The binder, a nanobody, covers a largely nonpolar surface formed by helices and neighbouring loops of a STAS/SEC14 domain-containing protein from Lysobacter. All structures and binding outcomes here are computed predictions, not assay measurements.

Target sequence: MRSTVKVIPDTDIIELRYAGEIDFAARIAALDDLEHRYQRDGFRRVLVNYTSAWPAEEQPGMAARFLDKLTALQFPRGARIAFLNQPDAHMAASEPVAAGFGYRMRKFRERTEAIAWLLETGP

Starting nanobody: QVQLQESGGGLVQPGGSLRLSCAASGTGANLYLVGWYRQAPGKERELVASIVGENFIAYAESVEGRFTISRDNVKNTLYLQMNSLKPEDTAMYYCRDYVSRSWGQGTQVTVSS

Here is the predicted structure of the unmutated complex.
């Protein structure tokens, strides 16, 4: 199991935590788990935590499958997605998807700053 | 109210080429998050290629190296250049705008001798 999905205690933030070698297949599986567990609660505040993760070699065609999954999931407009310690290569596809669907993404190196930003309301 | 219209399909021999076009019109048509899908008889619709944002392009494994997706933002037109066509590429091809969830009507590609 290379990812877990849990709510951060005393908040409405969903934390998606990766561990180990992470490729598009692992990210698709994590999005499936997120959707399965929490669809009725919405995905308005998500912390994607890469602190213990690093990139793996990708198989052909997996970027396309990841984009298909990410666009089908469609986070709500105004949602906030914080990436903690994300490798730079992993951002390339997600940022334009967020811009197109009207939700926000930000990178952080400090957990407390990520949580504070996720808890902000309004613009 | 994004409207999409595919064209450029047809009958072609194996090894041949076709270029598909998808013209977008209507309020909000900007082709920022777009892709080509295909559906062969008896199969589910599958992703062929996507462009997201300015320059992120992804291909299905089965078409990588043979197909090229591109877009002309001035003409609001999405393209799929298909080279080295195989009988397995026979399908109805659709363009999609992800934001509006719009589909075109499709254009048939048939690869046979």
């Amino acid at each position: 199991m290379r990812s877990t999905v849990k709510v951060i205690p005393d908040t409405d933030i969903i934390e998606l935590r990766y561990a180990g070698e992470i490729d598009f297949a692992a990210r698709i599986a994590a999005l499936d788990d997120l959707e399965h567990r929490y669809q009725r609660d919405g995905f308005r505040r998500v912390l994607v935590n890469y602190t213990s993760a690093w990139p793996a070699e990708e198989q052909p065609g997996m970027a396309a499958r990841f984009l298909d999954k990410l666009t089908a999931l469609q986070f709500p407009r105004g949602a906030r997605i914080a990436f903690l310690n994300q490798p730079d290569a992993h951002m390339a596809a997600s940022e334009p998807v967020a811009a197109g669907f009207g939700y926000r993404m930000r990178k952080f190196r400090e957990r407390t700053e990520a949580i504070a930003w996720l808890l902000e309301t309004g613009p | 109210q994004v409207q999409l219209q595919e064209s450029g399909g047809g009958l072609v021999q194996p090894g041949g080429s076709l270029r598909l076009s998808c013209a977008a019109s209507g309020t909000g048509a900007n082709l920022y998050l777009v892709g080509w899908y295909r559906q062969a008889p008896g199969k589910e619709r599958e992703l062929v290629a996507s462009i997201v944002g300015e320059n992120f392009i992804a291909y299905a494994e089965s078409v990588e190296g043979r197909f090229t997706i591109s877009r002309d933002n001035v003409k609001n037109t999405l393209y799929l250049q298909m080279n080295s066509l195989k009988p397995e590429d026979t399908a109805m091809y659709y363009c999609r705008d992800y934001v509006s969830r719009s589909w075109g009507q499709g254009t048939q590609v048939t690869v046979s001798s």

Numbering is sequential along each chain, not by an antibody scheme. At the start, the binder's CDR1 lies over target Pro96 to Phe101, CDR2 over Ala63 to Leu67 and Ala92 to Pro96, and CDR3 reaches Thr71, Gln74, Gly100 and Phe101. Framework Tyr37 hydrogen-bonds to target Asp68.

Each variant edits the working design, the best nanobody so far, and replaces it only if predicted to be better.

## Variant 1

Together, p.Leu33Met and p.Gly53Arg are expected to hurt badly. Leu33 covers target Pro96, Val97, Gly100 and Phe101, while Gly53 grazes Pro96. The variant cannot be placed reliably, perhaps because a long, charged arginine crowds this nonpolar patch.

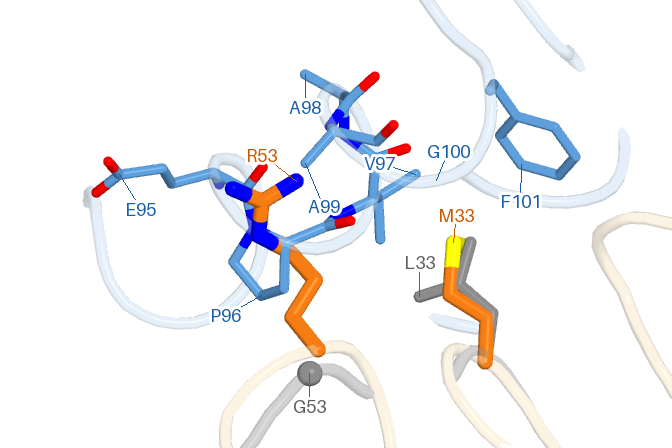
Edits p.Leu33Met and p.Gly53Arg, laid onto the earlier pose near target Pro96 and Phe101, with old side chains gray, new ones orange and target residues blue. Throughout, dashed lines are the polar contacts of just the one model drawn; a bond that most other predictions lack is treated as absent in the text.

## Variant 2

With p.Tyr59Asn and p.Tyr98Lys, the nanobody is predicted to bind more weakly. Tyr59 only skims target Gly61 and Ala64, but Tyr98 rests against target Thr71. Trading that ring for a charge may explain why the binding mode becomes uncertain.

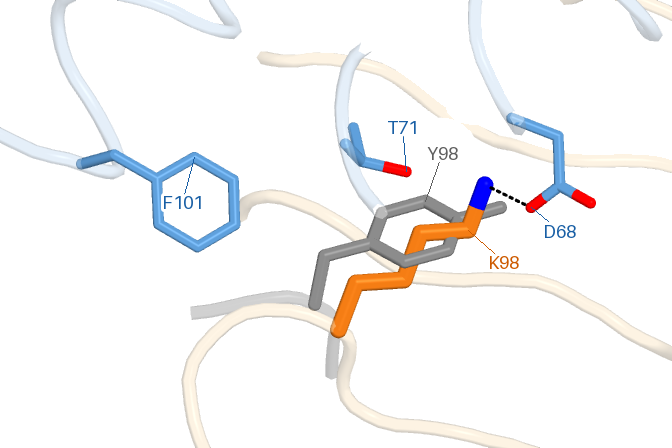
Edit p.Tyr98Lys near target Asp68, Thr71 and Phe101.

## Variant 3

The combination of p.Ser50Met, p.Val52Arg and p.Arg101Asp is far inferior by the score. No dependable complex emerges. Val52 sits against target Leu67 and Pro96, an unpromising place for charge, and methionine adds bulk beside Leu67. Aspartate may also be too short for Arg101's hydrogen bond to target Gln74.

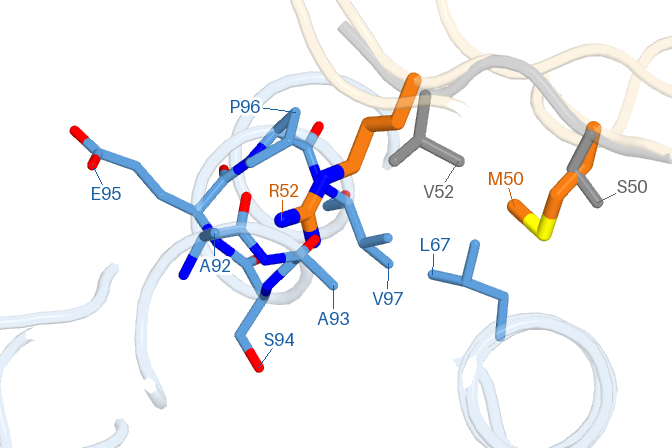
Edits p.Val52Arg and p.Ser50Met, laid onto the earlier pose near target Leu67 and Pro96.

## Variant 4

The edits p.Ser50Asn and p.Tyr59Leu leave the score about level. Asn50 meets target Leu67 more fully than serine does, and Leu59 brushes target Gly61 and Ala64 as tyrosine does. The ring at 59 seems dispensable, but neither edit is kept.

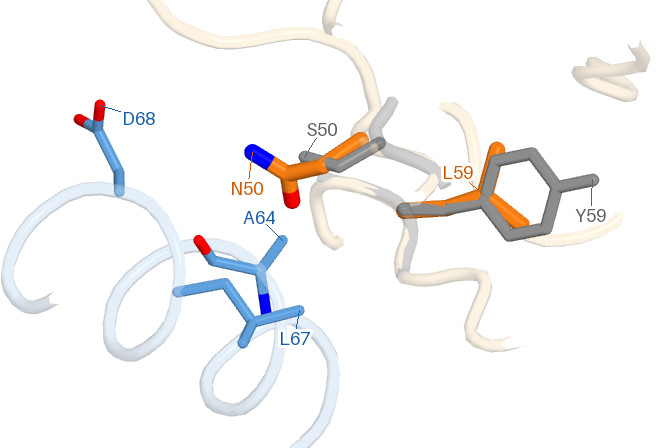
Edits p.Ser50Asn and p.Tyr59Leu near target Ala64, Leu67 and Asp68.

## Variant 5

Pairing p.Gly53Leu with p.Arg101His gives much weaker predicted binding. The docking is unresolved. Even an uncharged side chain may not fit at 53, beside target Pro96, and histidine lacks arginine's reach toward target Gln74.

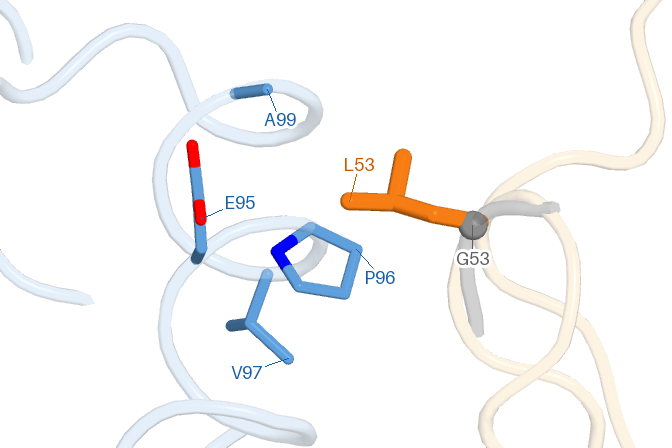
Edit p.Gly53Leu, laid onto the earlier pose near target Glu95, Pro96 and Val97.

## Variant 6

A large loss in predicted binding follows p.Tyr32Asn and p.Phe56Ile. Tyr32 lies over target Pro96 and Gly100, and Phe56 spans target Ala63, Leu67, Ala92 and Ala93. Removing both rings probably sacrifices broad nonpolar contact, and the pose becomes unreliable.

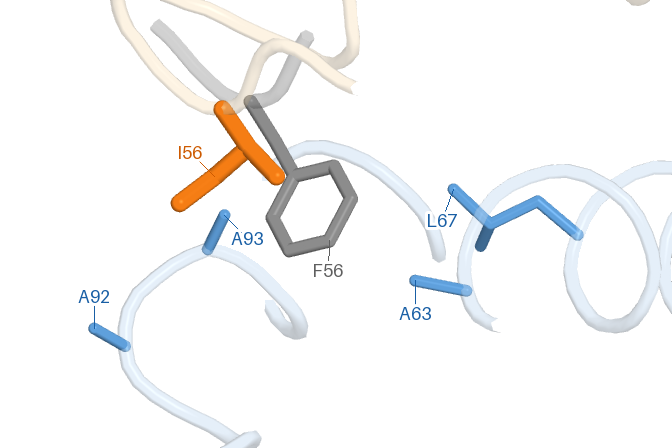
Edit p.Phe56Ile near target Ala63, Leu67, Ala92 and Ala93.

## Variant 7

Combining p.Tyr32Asp, p.Tyr98Arg and p.Val99Pro is expected to hurt greatly. Charges replace the rings against target Pro96 and Thr71, while proline constrains the backbone where Val99 meets target Gly100 and Phe101. Any of these could account for the lack of a settled complex.

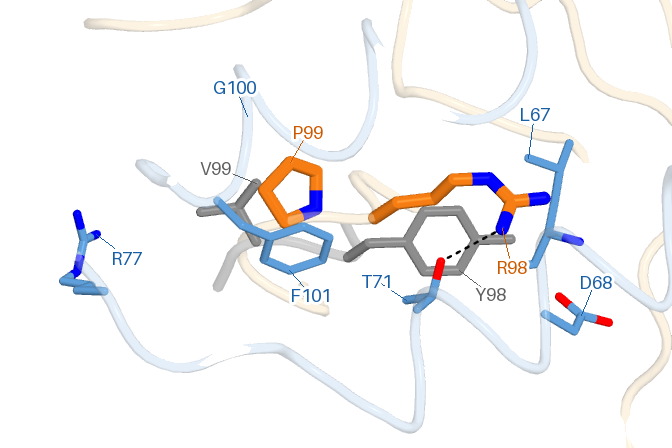
Edits p.Tyr98Arg and p.Val99Pro near target Thr71, Gly100 and Phe101.

## Variant 8

The variant carrying p.Gly53Thr and p.Val99Ala is markedly inferior by the score. Its placement is uncertain. Threonine adds bulk beside target Pro96, and alanine offers less surface to target Gly100 and Phe101. Three different replacements of Gly53 have now accompanied large losses, suggesting little room there.

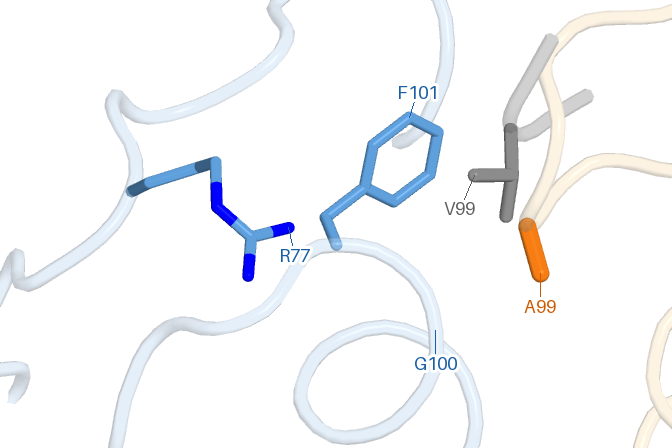
Edit p.Val99Ala near target Arg77, Gly100 and Phe101.

## Variant 9

With p.Tyr32Phe and p.Asn55Asp, the nanobody is predicted to bind more tightly. Phe32 keeps the contacts with target Pro96 and Gly100, so the hydroxyl appears unnecessary. Position 55 has no lasting contact before or after. Val52 gains target Ala93, while Phe56 loses target Ala63 and Val99 loses target Phe101. These shifts do not clearly explain the gain. Both edits enter the working design.

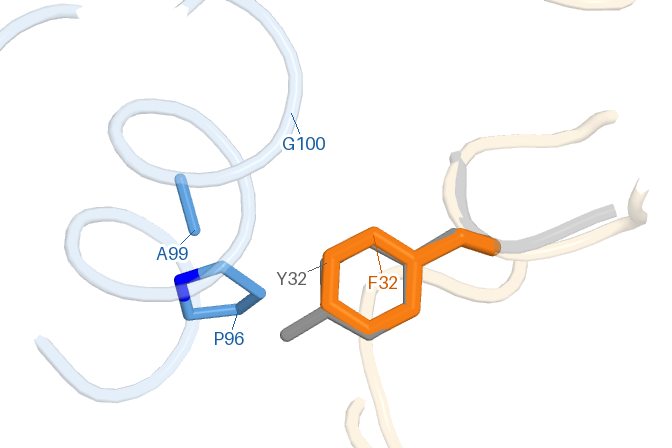
Edit p.Tyr32Phe near target Pro96, Ala99 and Gly100.

## Variant 10

The edits p.Leu33Ile, p.Ser50Ala and p.Tyr98Met are expected to help. Ile33 retains target Val97 and Phe101 but gives up Pro96 and Gly100. Ala50 still grazes target Leu67, Met98 takes over the contact with target Thr71, and Tyr37 now also presses against target Asp68. Shedding two hydroxyls may suit this nonpolar surface, though no edit can be credited alone. All three are carried forward.

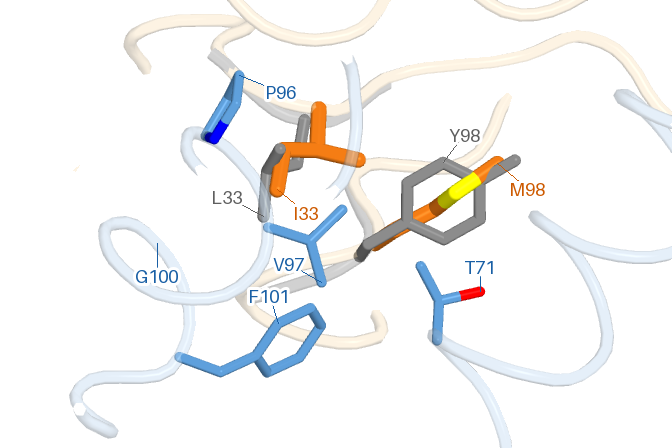
Edits p.Leu33Ile and p.Tyr98Met near target Thr71, Val97 and Phe101.

## Variant 11

Predicted binding is far weaker after p.Ile33Pro, p.Ala50Thr and p.Arg101Asp. No trustworthy pose remains. Proline may distort CDR1 where Ile33 meets target Val97 and Phe101, threonine adds a branch beside target Leu67, and aspartate removes the arginine that bonds to target Gln74.

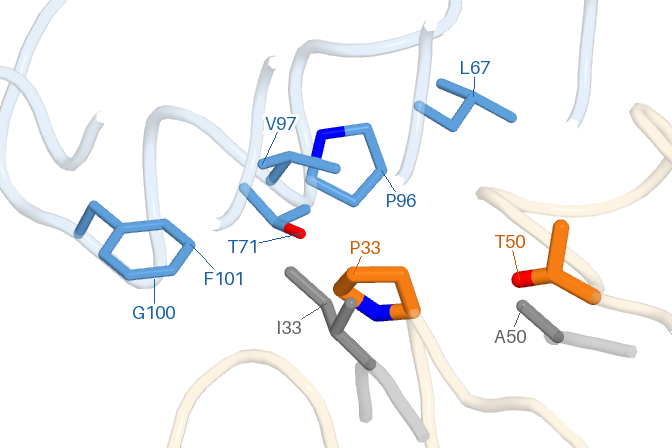
Edits p.Ile33Pro and p.Ala50Thr near target Leu67, Val97 and Phe101.

## Variant 12

By the score, p.Ala50Val with p.Arg101Glu is inferior. Val50 touches target Leu67 as lightly as alanine does. Glu101 still hydrogen-bonds to target Gln74 but loses arginine's packing against it, hinting that the long side chain supplies more than a hydrogen bond.

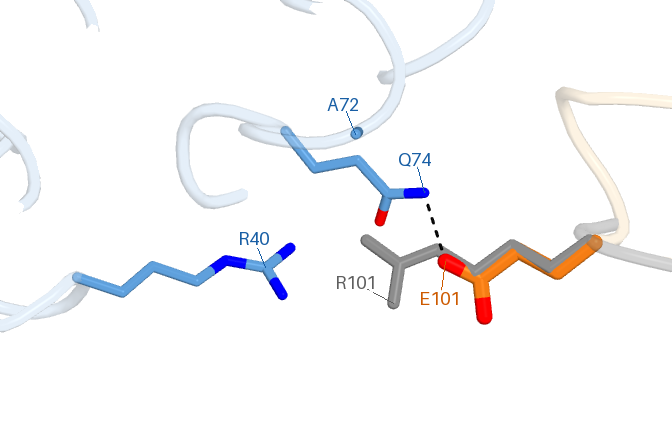
Edit p.Arg101Glu near target Arg40, Ala72 and Gln74.

## Variant 13

Together, p.Gly28Asn, p.Phe32Tyr and p.Met98Tyr are expected to hurt severely. The pose becomes doubtful, although both tyrosines sit against the target in the starting design, at Pro96 and Thr71. Gly28 has no stable contact, so the contacts leave this unexplained. CDR1 may need glycine's flexibility, or the tyrosines may suit the edited interface less well.

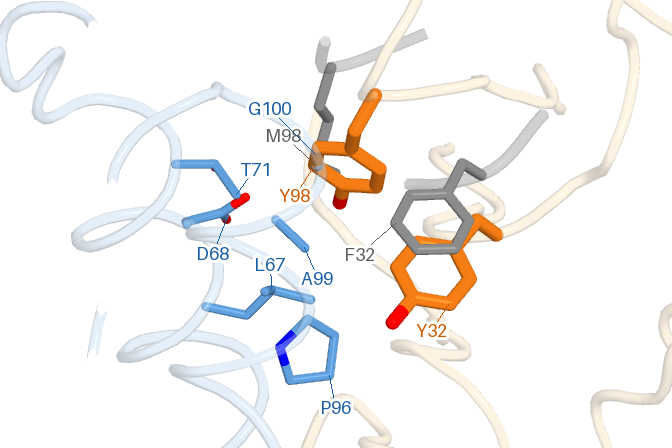
Edits p.Phe32Tyr and p.Met98Tyr near target Thr71, Pro96 and Gly100.

## Variant 14

The pair p.Phe32Leu and p.Ala58Leu is predicted to bind much more weakly. The complex is poorly defined. Leucine at 32 lacks the flat ring that covers target Pro96 and Gly100, and at 58 it may be too long for the space against target Ala63 and Ala64.

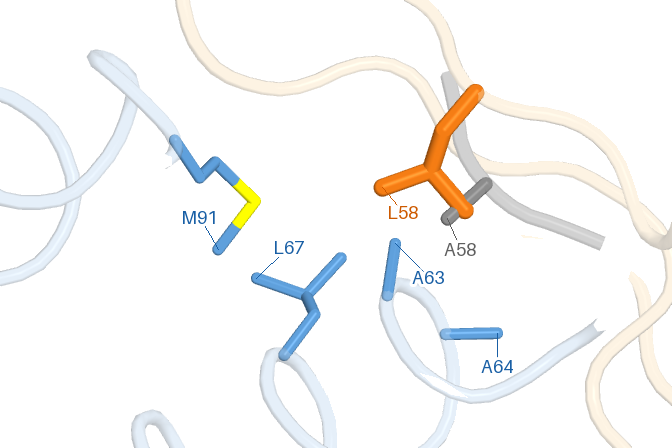
Edit p.Ala58Leu near target Ala63, Ala64, Leu67 and Met91.

## Variant 15

With p.Ala50Gly and p.Ala58Val, the design is superior by the score. Val58 keeps target Ala63 and Ala64, and Gly50 stays at the edge of target Leu67. Elsewhere, Ile33 gains target Gly100, Leu47 gains Leu67 and Val52 gains Met91, while Phe32, Val52 and Phe56 lose target Gly100, Pro96 and Ala93, respectively. Trimming one side chain and modestly enlarging another may let the nanobody settle more snugly. This becomes the working design.

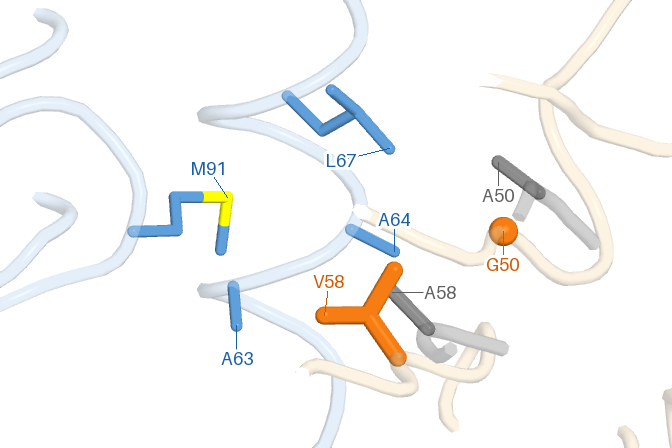
Edits p.Ala58Val and p.Ala50Gly near target Ala63, Ala64, Leu67 and Met91.

## Variant 16

Introducing p.Phe56Asp, p.Arg96Leu and p.Arg101Leu is expected to hurt heavily. In the working design, Phe56 leans on target His90 and Met91, Arg96 skims target Thr71, and Arg101 hydrogen-bonds to the backbone of target Thr71 and Leu73. Aspartate offers little nonpolar surface and leucine's side chain cannot hydrogen-bond, plausibly explaining why no firm pose is found.

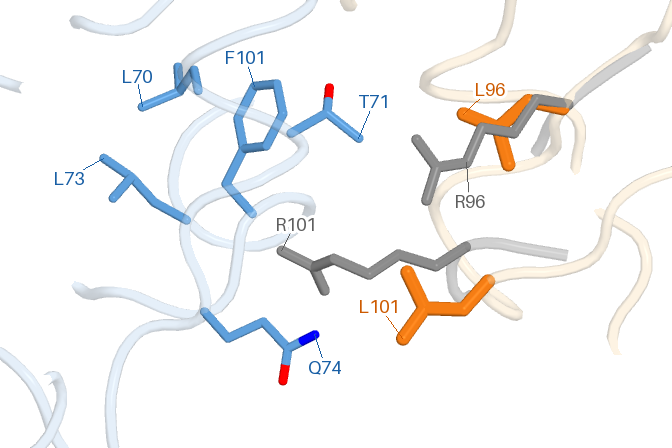
Edits p.Arg101Leu and p.Arg96Leu, laid onto the earlier pose near target Thr71, Leu73 and Gln74.

## Variant 17

The edits p.Tyr59Trp and p.Arg96Lys make the design far inferior by the score. Trp59 still only brushes target Gly61 and Ala64, and Lys96 loses the faint contact with target Thr71. Ile33 loses target Gly100 and Val52 loses Met91 and Val97, although Phe32, Phe56 and Arg101 gain contacts. The edited residues may act indirectly; their own contacts hardly explain so large a drop.

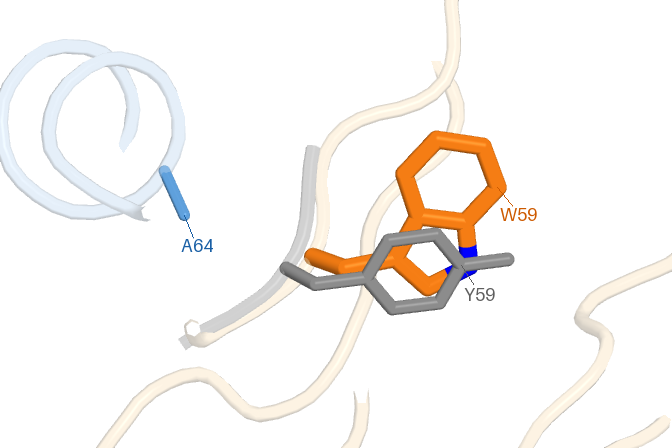
Edit p.Tyr59Trp near target Ala64.

## Variant 18

With p.Phe32Met and p.Val52Met, predicted binding is much weaker. Met52 adds target Leu70 and Ala93 to valine's contacts with Leu67, Met91 and Val97. However, Met32 keeps only target Pro96, losing Val97, while Ile33 loses target Gly100 and Phe56 loses target His90. The longer side chain at 52 may displace its neighbours, or the missing ring may be responsible.

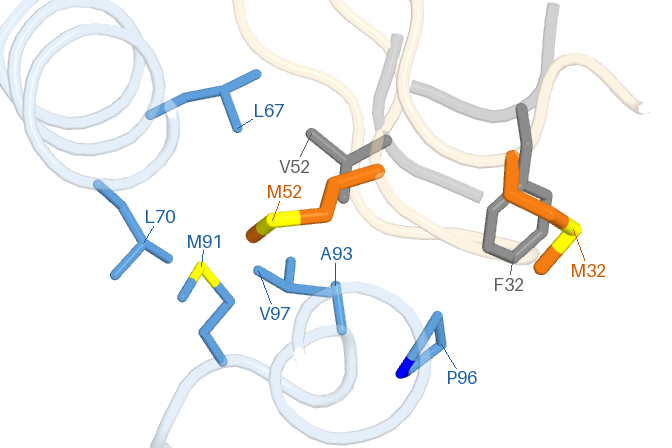
Edits p.Val52Met and p.Phe32Met near target Leu67, Leu70, Met91 and Pro96.

## Variant 19

Pairing p.Tyr59Lys with p.Val99Tyr is expected to hurt considerably. The nanobody's position becomes uncertain. Lysine brings charge near target Gly61 and Ala64, and tyrosine may be too bulky where Val99 sits against target Gly100.

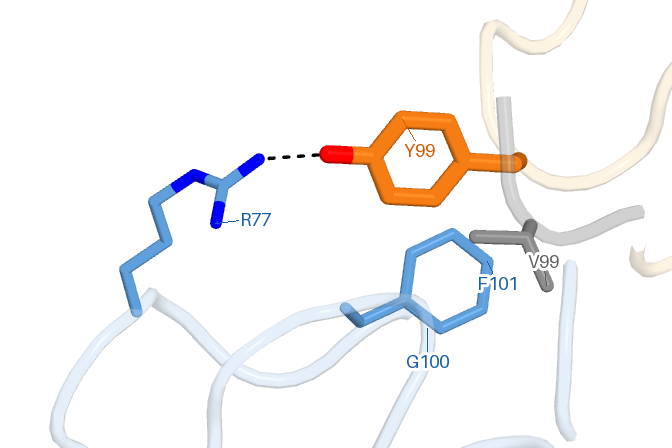
Edit p.Val99Tyr near target Arg77, Gly100 and Phe101.

## What the target favors

The best design is variant 15, with a confidently modelled interface and far tighter predicted binding than the start. It carries p.Tyr32Phe, p.Leu33Ile, p.Ser50Gly, p.Asn55Asp, p.Ala58Val and p.Tyr98Met.

Final nanobody: QVQLQESGGGLVQPGGSLRLSCAASGTGANLFIVGWYRQAPGKERELVAGIVGEDFIVYAESVEGRFTISRDNVKNTLYLQMNSLKPEDTAMYYCRDMVSRSWGQGTQVTVSS

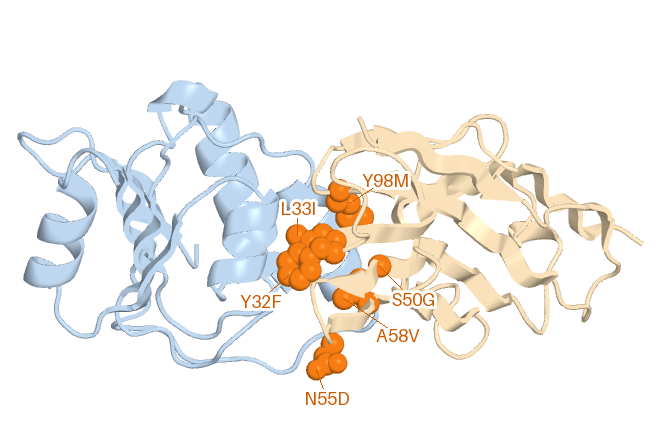
The final complex, with the target pale blue, the binder pale orange and side chains that differ from the start as orange spheres.

Every variant combines edits, so preferences at single positions are inferences. The predictions favor closely fitted nonpolar side chains: an aromatic ring at 32 and isoleucine at 33 over the target's Pro96 to Phe101 patch, Phe56 against target His90 and Met91, and Met98 against target Leu67 and Thr71. Compact valines suit 52, 58 and 99, facing target Leu67, Ala63 and Gly100, respectively.

The favored polar anchors are Arg101, bonding to the backbone of target Thr71 and Leu73, and the untested Tyr37, bonding to target Asp68. Framework Leu47 and Glu61, also untested, meet target Leu67 and Pro60.

The predictions favor keeping position 50 small and 53 as glycine. They argue against charges at 32, 52, 56 or 98, prolines at 33 or 99, bulk beyond valine at 52, 58 or 99, and replacing Arg101.